Scientist: This site on a MADF domain-containing protein mixes greasy helical surface with charged and polar side chains. How does a nanobody cover the grease and still satisfy the polar groups?

The target is MAPCKEEKKFLLELIDMYRSLPALWQIKSKEYSDRQTKDSAYETLLHKYREYYKEGTKDELKKKLNALRTNFRKELKKINDSQKSGAGTAEVYESSQWCFNALLFLVDQETPAPSTSTIQLSQRDTTQEVSDLSF

The starting nanobody is DVQLQASGGGSVQAGGSLRLSCVASQNISELFFLGWYRQVPGSQRERVALIVKKHKDYAGSVEGRFTISRDNAKNSIYLQMNNLKPEDSAVYYCRAYKDKDYWGQGTQVTVSS

Computed backbone of the complex, before any changes:
């Protein structure tokens, strides 16, 4: 069910507050690895969440954030896949997610980060490690 | 492989403007994520601006002063930087992503007070 105008406005404010709390989304930050900072950030965001969803729980908030991130990741993949088809710009997929622009701050966290040397490094490191572990 | 060449850096006084350019070796209409990042020595590289299709995003510290754009005909990505401040001094890197990351070599921006 698509959110109404008032709910969309609230959710954009929630997303903006989420953006200001890197402990909740910026995987490589030190705040993300600090449990006390992360717990405090969740309580801050939960307080905002309850302005609209009066009886909201931390678990419900986490599920909402995960759904937003999952849908965002799907939209990114659709856009990326449409560009690989060799189609012109007019045929490249346009996101229908109403909050897509508001979630762009997550792009570095949601794009695949393939290792170009994983196979080569794994072969060298695995050989070295196997001899040390006597497999 | 995509090669990216960044240029347009230099020294300016506070309040000045610069336009950074990044030329790609491939058709940029086929590149997915295009962005500008900056780094000062001893710090992590930070995203300044991003473009995905028609959607743009900016770091809060540059909102309203910087504009990212692209010109598919010239295989180029631009960063227009207005009202520059000393804290904008950094090496600026362009980034393109498709199946993996491609980075430009960087261009130095120095803003004097």
């Amino acid at each position: 069910m698509a959110p109404c105008k008032e709910e969309k406005k609230f959710l954009l404010e929630l997303i903006d507050m989420y953006r200001s709390l890197p402990a909740l989304w910026q995987i490589k930050s030190k705040e993300y690895s600090d449990r006390q900072t992360k717990d405090s950030a969740y309580e801050t965001l939960l307080h905002k969440y309850r302005e609209y969803y009066k009886e909201g729980t931390k678990d419900e908030l986490k599920k909402k954030l995960n759904a937003l991130r999952t849908n965002f990741r799907k939209e990114l993949k659709k856009i990326n896949d449409s560009q690989k088809s060799g189609a012109g710009t007019a045929e490249v997929y346009e996101s229908s997610q109403w909050c897509f622009n508001a979630l762009l701050f997550l792009v570095d966290q949601e794009t695949p980060a393939p290792s170009t040397s994983t196979i080569q490094l794994s072969q060298r490191d695995t050989t070295q490690e196997v001899s040390d572990l006597s497999f | 492989d995509v090669q990216l060449q960044a240029s347009g850096g230099g020294s300016v006084q506070a309040g000045g403007s610069l336009r950074l350019s990044c030329v790609a070796s491939q058709n940029i209409s086929e590149l997915f994520f295009l962005g500008w990042y900056r780094q000062v020595p001893g710090s992590q590289r930070e995203r300044v601006a991003l473009i995905v299709k028609k959607h743009k995003d900016y770091a809060g510290s540059v909102e309203g002063r910087f504009t990212i754009s692209r010109d598919n005909a010239k295989n180029s990505i631009y960063l227009q930087m207005n009202n520059l401040k000393p804290e904008d001094s950094a090496v600026y890197y362009c980034r393109a992503y498709k199946d993996k990351d491609y980075w430009g070599q960087g261009t130095q921006v120095t803003v004097s007070s």

Colleague: We can compare variants, each against the parent sequence, the best design so far. All structures and binding changes here are computed, not measured. Numbering runs sequentially along each chain, without an antibody scheme. Changed residues are the binder's, and the partners they touch are the target's.

Scientist: In CDR1, F32 packs against L76, I79 and N80, and F33 against V107 and T111. Could F32L+F33W boost binding?

Colleague: Yes, predicted binding improves, and both changes carry forward. L32 keeps I79 and N80, while W33 covers V107 and D108 and hydrogen-bonds to T111. Tryptophan's larger ring and NH donor may suit this partly polar patch, though neither change is tested alone.

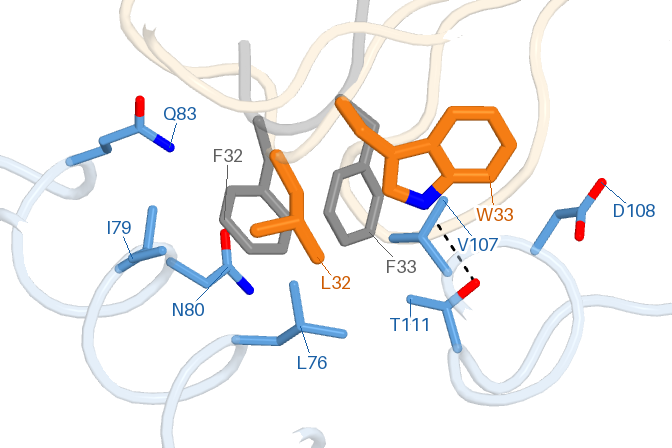
F32L+F33W near target I79, N80, V107 and T111, with old side chains gray, new ones orange and target residues blue. Each close-up shows one of several predicted models, with close polar atoms joined by dashes; the description keeps to bonds found in a majority of the models.

Scientist: In CDR2, H55 touches F100, L104 and N101, while D57 salt-bridges R19 and rests on L104. True or false: H55N+D57Y binds less tightly.

Colleague: True, predicted binding is far weaker, with no reliable pose. Removing the charge that pairs with R19 is a plausible cause.

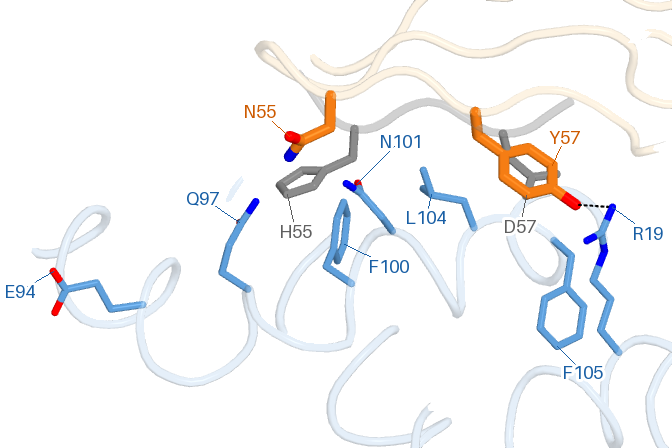
H55N+D57Y near target R19, F100, N101 and L104.

Scientist: L31 hydrogen-bonds to Q83 through its backbone, and L50 in CDR2 packs against V107. Assess whether L31Y+L50F damages binding.

Colleague: It does; predicted binding suffers. Y31 keeps the backbone bond, and F50 reaches D108 as well as V107. The ring may crowd that carboxylate, but the contacts give no clear explanation.

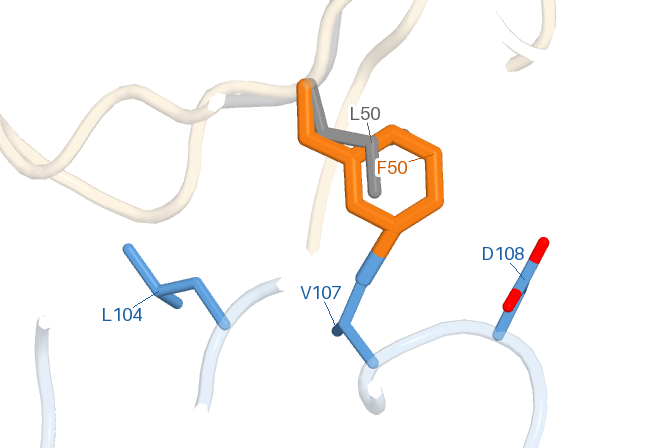
L50F near target L104, V107 and D108.

Scientist: L32 sits against I79 and N80. K53 in CDR2 touches I79 and V92, bonds to the Y93 backbone and salt-bridges E94. Should I prioritize L32I+K53F?

Colleague: No, predicted binding falls. F53 lies against I79, T89 and V92 without lysine's polar bonds, although binder K54 takes over E94. I32 loses I79, perhaps because its branched shape fits less well.

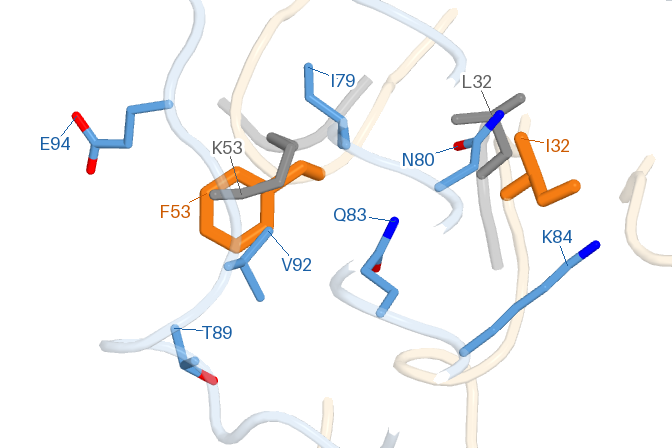
L32I+K53F near target I79, N80, V92 and E94.

Scientist: Y58 in CDR2 bonds to R19 through its backbone. Y97 in CDR3 packs against T111 and bonds to the P112 backbone. True or false: Y58K+Y97I favors binding.

Colleague: False; it is predicted to disfavor binding heavily, and no dependable pose emerges. Isoleucine lacks tyrosine's flat face and donor, and lysine may be unwelcome near R19.

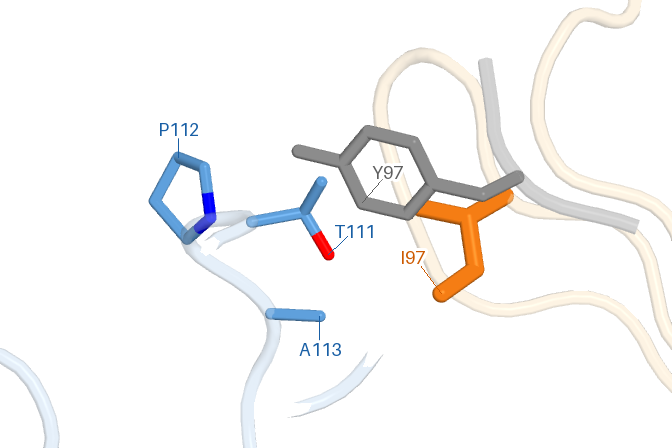
Y97I laid onto the earlier design's pose, near target T111 and P112.

Scientist: L31 has its backbone bond to Q83, and L32 touches I79 and N80. Tell me whether L31F+L32W affects binding.

Colleague: It doesn't appear to in the prediction, so the parent sequence stays. F31 only grazes N80 and Q83, and W32 trades I79 for L76. This edge seems to accept bulk without rewarding it.

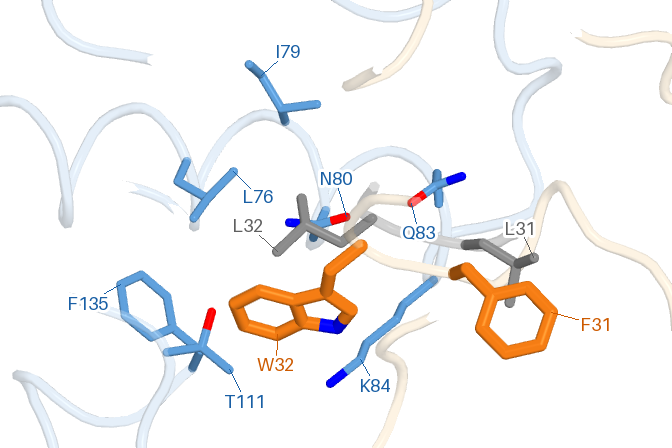
L31F+L32W near target L76, I79, N80 and Q83.

Scientist: Binder E30 just brushes Q83, next to L31's backbone bond. Could E30D+L31D boost binding?

Colleague: No, predicted binding falls sharply, and the model finds no convincing pose. Adjacent aspartates may be costly to strip of water, or may distort CDR1.

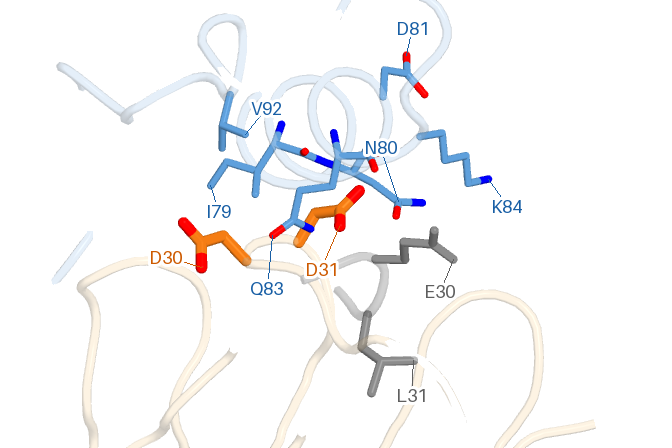
E30D+L31D laid onto the earlier design's pose, near target N80, D81 and Q83.

Scientist: V52 in CDR2 packs against L104, and H55 touches F100, L104 and N101. True or false: V52L+H55D binds less tightly.

Colleague: False; it is predicted to bind more tightly and becomes the parent sequence. L52 covers F100 and L104, D55 touches only N101, and binder D57 gains F105. The longer leucine may take over histidine's hydrophobic packing.

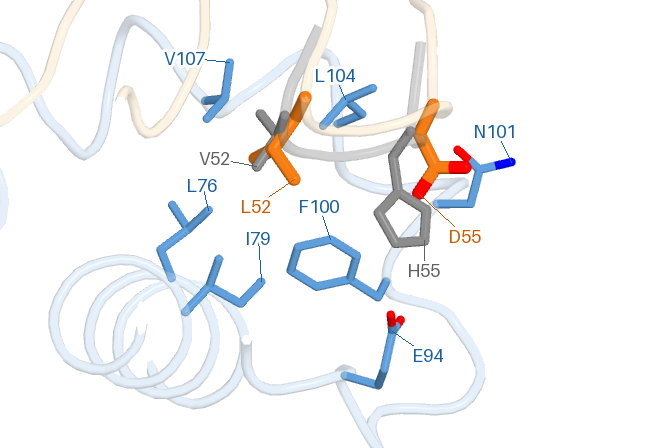
V52L+H55D near target F100, N101 and L104.

Scientist: K53 bonds to the Y93 backbone and pairs with E94, while its CDR2 neighbor K56 hardly reaches L104. Assess whether K53N+K56T damages binding.

Colleague: It doesn't; predicted binding is stable, and the parent sequence stands. N53 hydrogen-bonds to Q83, T56 stays marginal, and binder K98 and D99 pick up N80. These gains may offset the lost salt bridge.

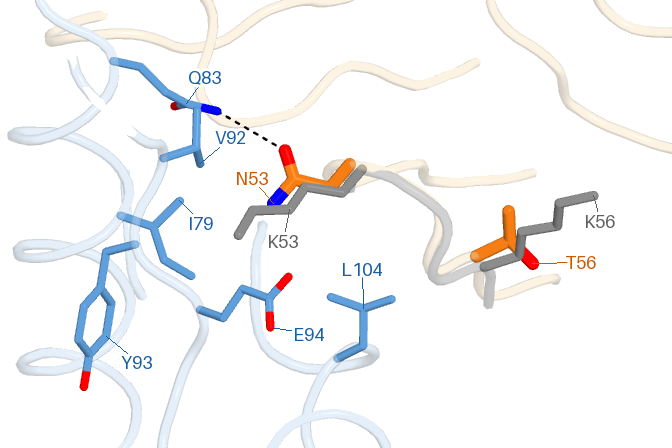
K53N+K56T near target Q83, Y93, E94 and L104.

Scientist: L52 covers F100 and L104, and D57 pairs with R19 while touching L104 and F105. Should I prioritize L52F+D57S?

Colleague: No, predicted binding drops steeply, leaving no trustworthy pose. Both variants that remove D57 fare very badly, which suggests its salt bridge matters, though F52 could also be too bulky.

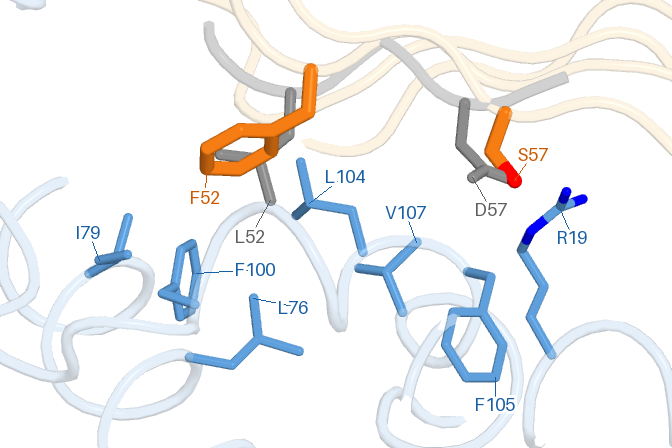
L52F+D57S near target R19, F100, L104 and F105.

Scientist: K53 engages Y93 and E94, D55 touches N101, and Y97 lies along T111, P112 and P114. True or false: K53N+D55R+Y97W favors binding.

Colleague: True in the prediction, and all three carry forward. R55 salt-bridges E94, bonds to N101 and packs against F100 and L104. N53 bonds to Q83, W97 packs against T111 and P112 and bonds to the P112 backbone, and binder L52 moves to I79 and V107. Arginine's long stem and charged tip seem suited to this mixed patch, but the credit cannot be divided.

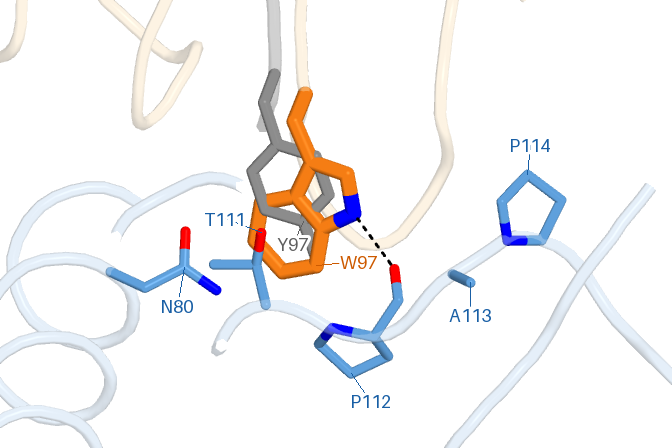
Y97W near target T111, P112 and P114.

Scientist: L31 now skims Q83, L32 packs against I79 and N80, and K98 in CDR3 hydrogen-bonds to N80's side chain and backbone. Tell me whether L31N+L32M+K98W affects binding.

Colleague: It seems to: predicted binding weakens greatly, and the pose shifts. N31 bonds to the I79 and N80 backbones, but M32 and W98 make only glancing contacts, and binder W33 and N53 lose their hydrogen bonds. Giving up the hold of L32 and K98 on N80 may let the binder slide.

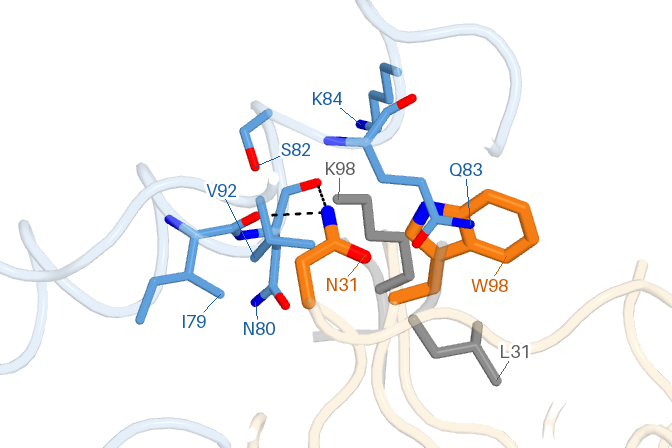
L31N+K98W near target I79, N80, Q83 and K84, with the old binder laid onto the new pose.

Scientist: Y58 has its backbone bond to R19, and R95 in CDR3 salt-bridges D108. Could Y58L+R95H boost binding?

Colleague: No, predicted binding declines. L58 keeps the backbone bond, but H95 has no steady partner, and binder framework residue Y37 loses its bond to D108. Weaker pairing around that acid may contribute.

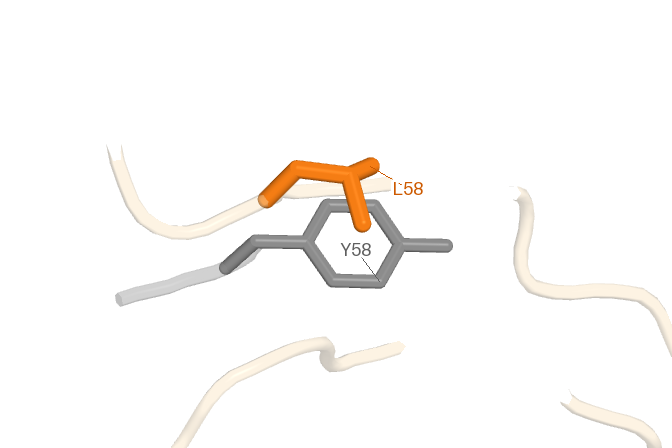
Y58L, with no target residue close enough to be drawn.

Scientist: R95 pairs with D108, and W97 rests on T111 and P112. True or false: R95N+W97Y binds less tightly.

Colleague: True, predicted binding is weaker. N95 makes no lasting contact, and Y97 keeps the P112 backbone bond but no longer packs there. Binder W33 also loses its T111 bond, so several losses may add up.

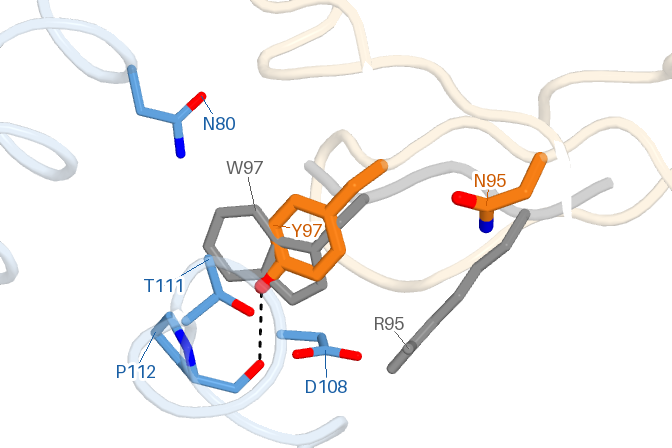
R95N+W97Y near target D108, T111 and P112.

Scientist: L50 packs against V107, and Y58's backbone bonds to R19. Assess whether L50D+Y58F damages binding.

Colleague: It does; predicted binding suffers badly, with no credible pose. Phenylalanine could still make a backbone bond, so the likelier cause is a carboxylate against greasy V107, close to acidic D108.

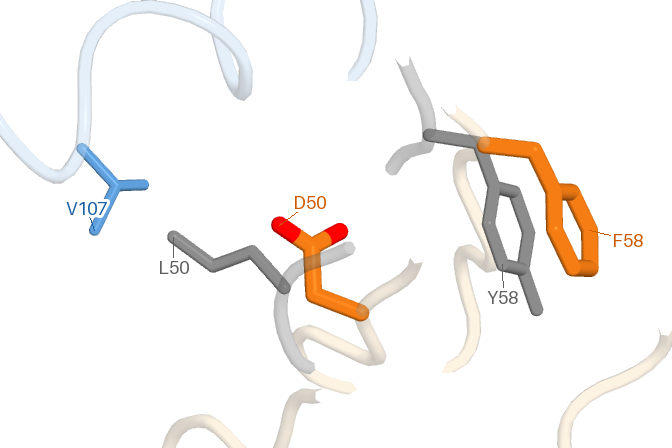
L50D+Y58F with target V107.

Scientist: N53 bonds to Q83, and R95 pairs with D108. Should I prioritize N53I+R95P?

Colleague: No particular reason; predicted binding is about level, so neither is kept. P95 has no stable contact, while I53 packs against I79, T89 and V92. That packing may compensate, and the R95 salt bridge does not look indispensable.

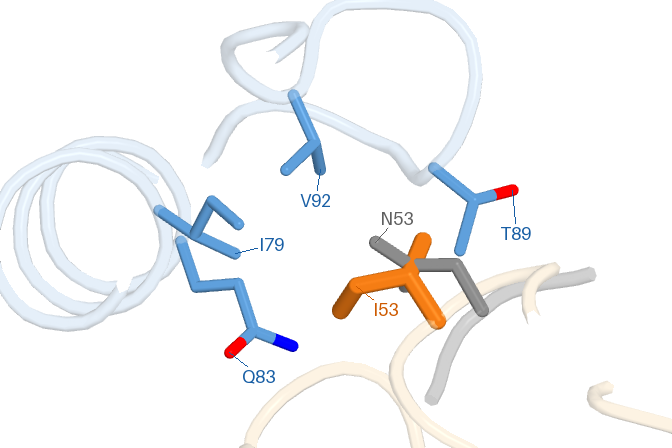
N53I near target I79, Q83, T89 and V92.

Scientist: W33 touches V107, D108 and T111; R55 spans E94, F100, N101 and L104; W97 covers T111 and P112. True or false: W33I+R55F+W97V favors binding.

Colleague: False; predicted binding is much poorer, and the pose is unresolved. Both broad tryptophan rings and the hydrogen bonds at these positions disappear together, probably too much to lose.

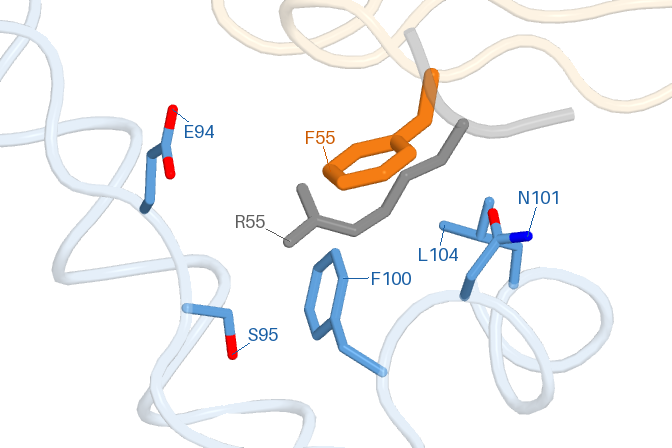
R55F near target E94, F100, N101 and L104.

Scientist: R55 has its E94 salt bridge and N101 bond, and W97 its packing on T111 and P112. Tell me whether R55Y+W97Y affects binding.

Colleague: It seems to: predicted binding weakens. Y55 packs against F100, N101 and L104 but makes neither polar bond, and Y97 again loses packing on P112. Either loss could be responsible.

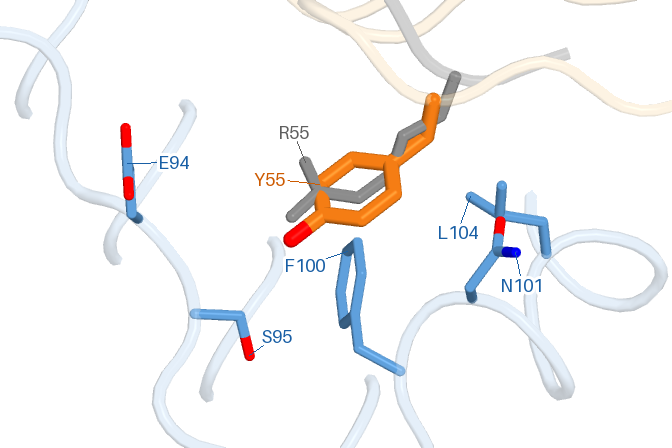
R55Y near target E94, F100, N101 and L104.

Scientist: Which design comes out best?

Colleague: The one with F32L+F33W+V52L+K53N+H55R+Y97W. It is predicted to bind far better than the start, with a confidently modelled interface.

Its sequence is DVQLQASGGGSVQAGGSLRLSCVASQNISELLWLGWYRQVPGSQRERVALILNKRKDYAGSVEGRFTISRDNAKNSIYLQMNNLKPEDSAVYYCRAWKDKDYWGQGTQVTVSS

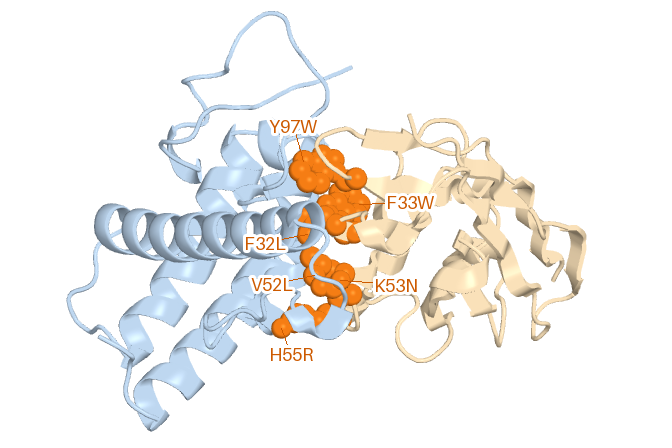
The whole final complex, with the target pale blue, the binder pale orange and side chains that differ from the start as orange spheres.

Scientist: So what does this target want from a binder?

Colleague: The predictions favor leucines at binder positions 32, 50 and 52 over target I79 and V107, and tryptophans at 33 and 97, which pack and hydrogen-bond along the stretch from V107 to P112. They favor matched charges too: binder D57 with target R19, R55 with E94, and R47 and R95 with D108, although losing R95 can apparently be offset. Binder K98 holds target N80, while position 53 accepts either a polar or a greasy side chain.

Since changes come in groups, the warnings are inferences. The predictions argue against removing D57, putting aspartate at 31 or 50, shrinking the tryptophans, or trading the charged R55 or K98 for an aromatic ring.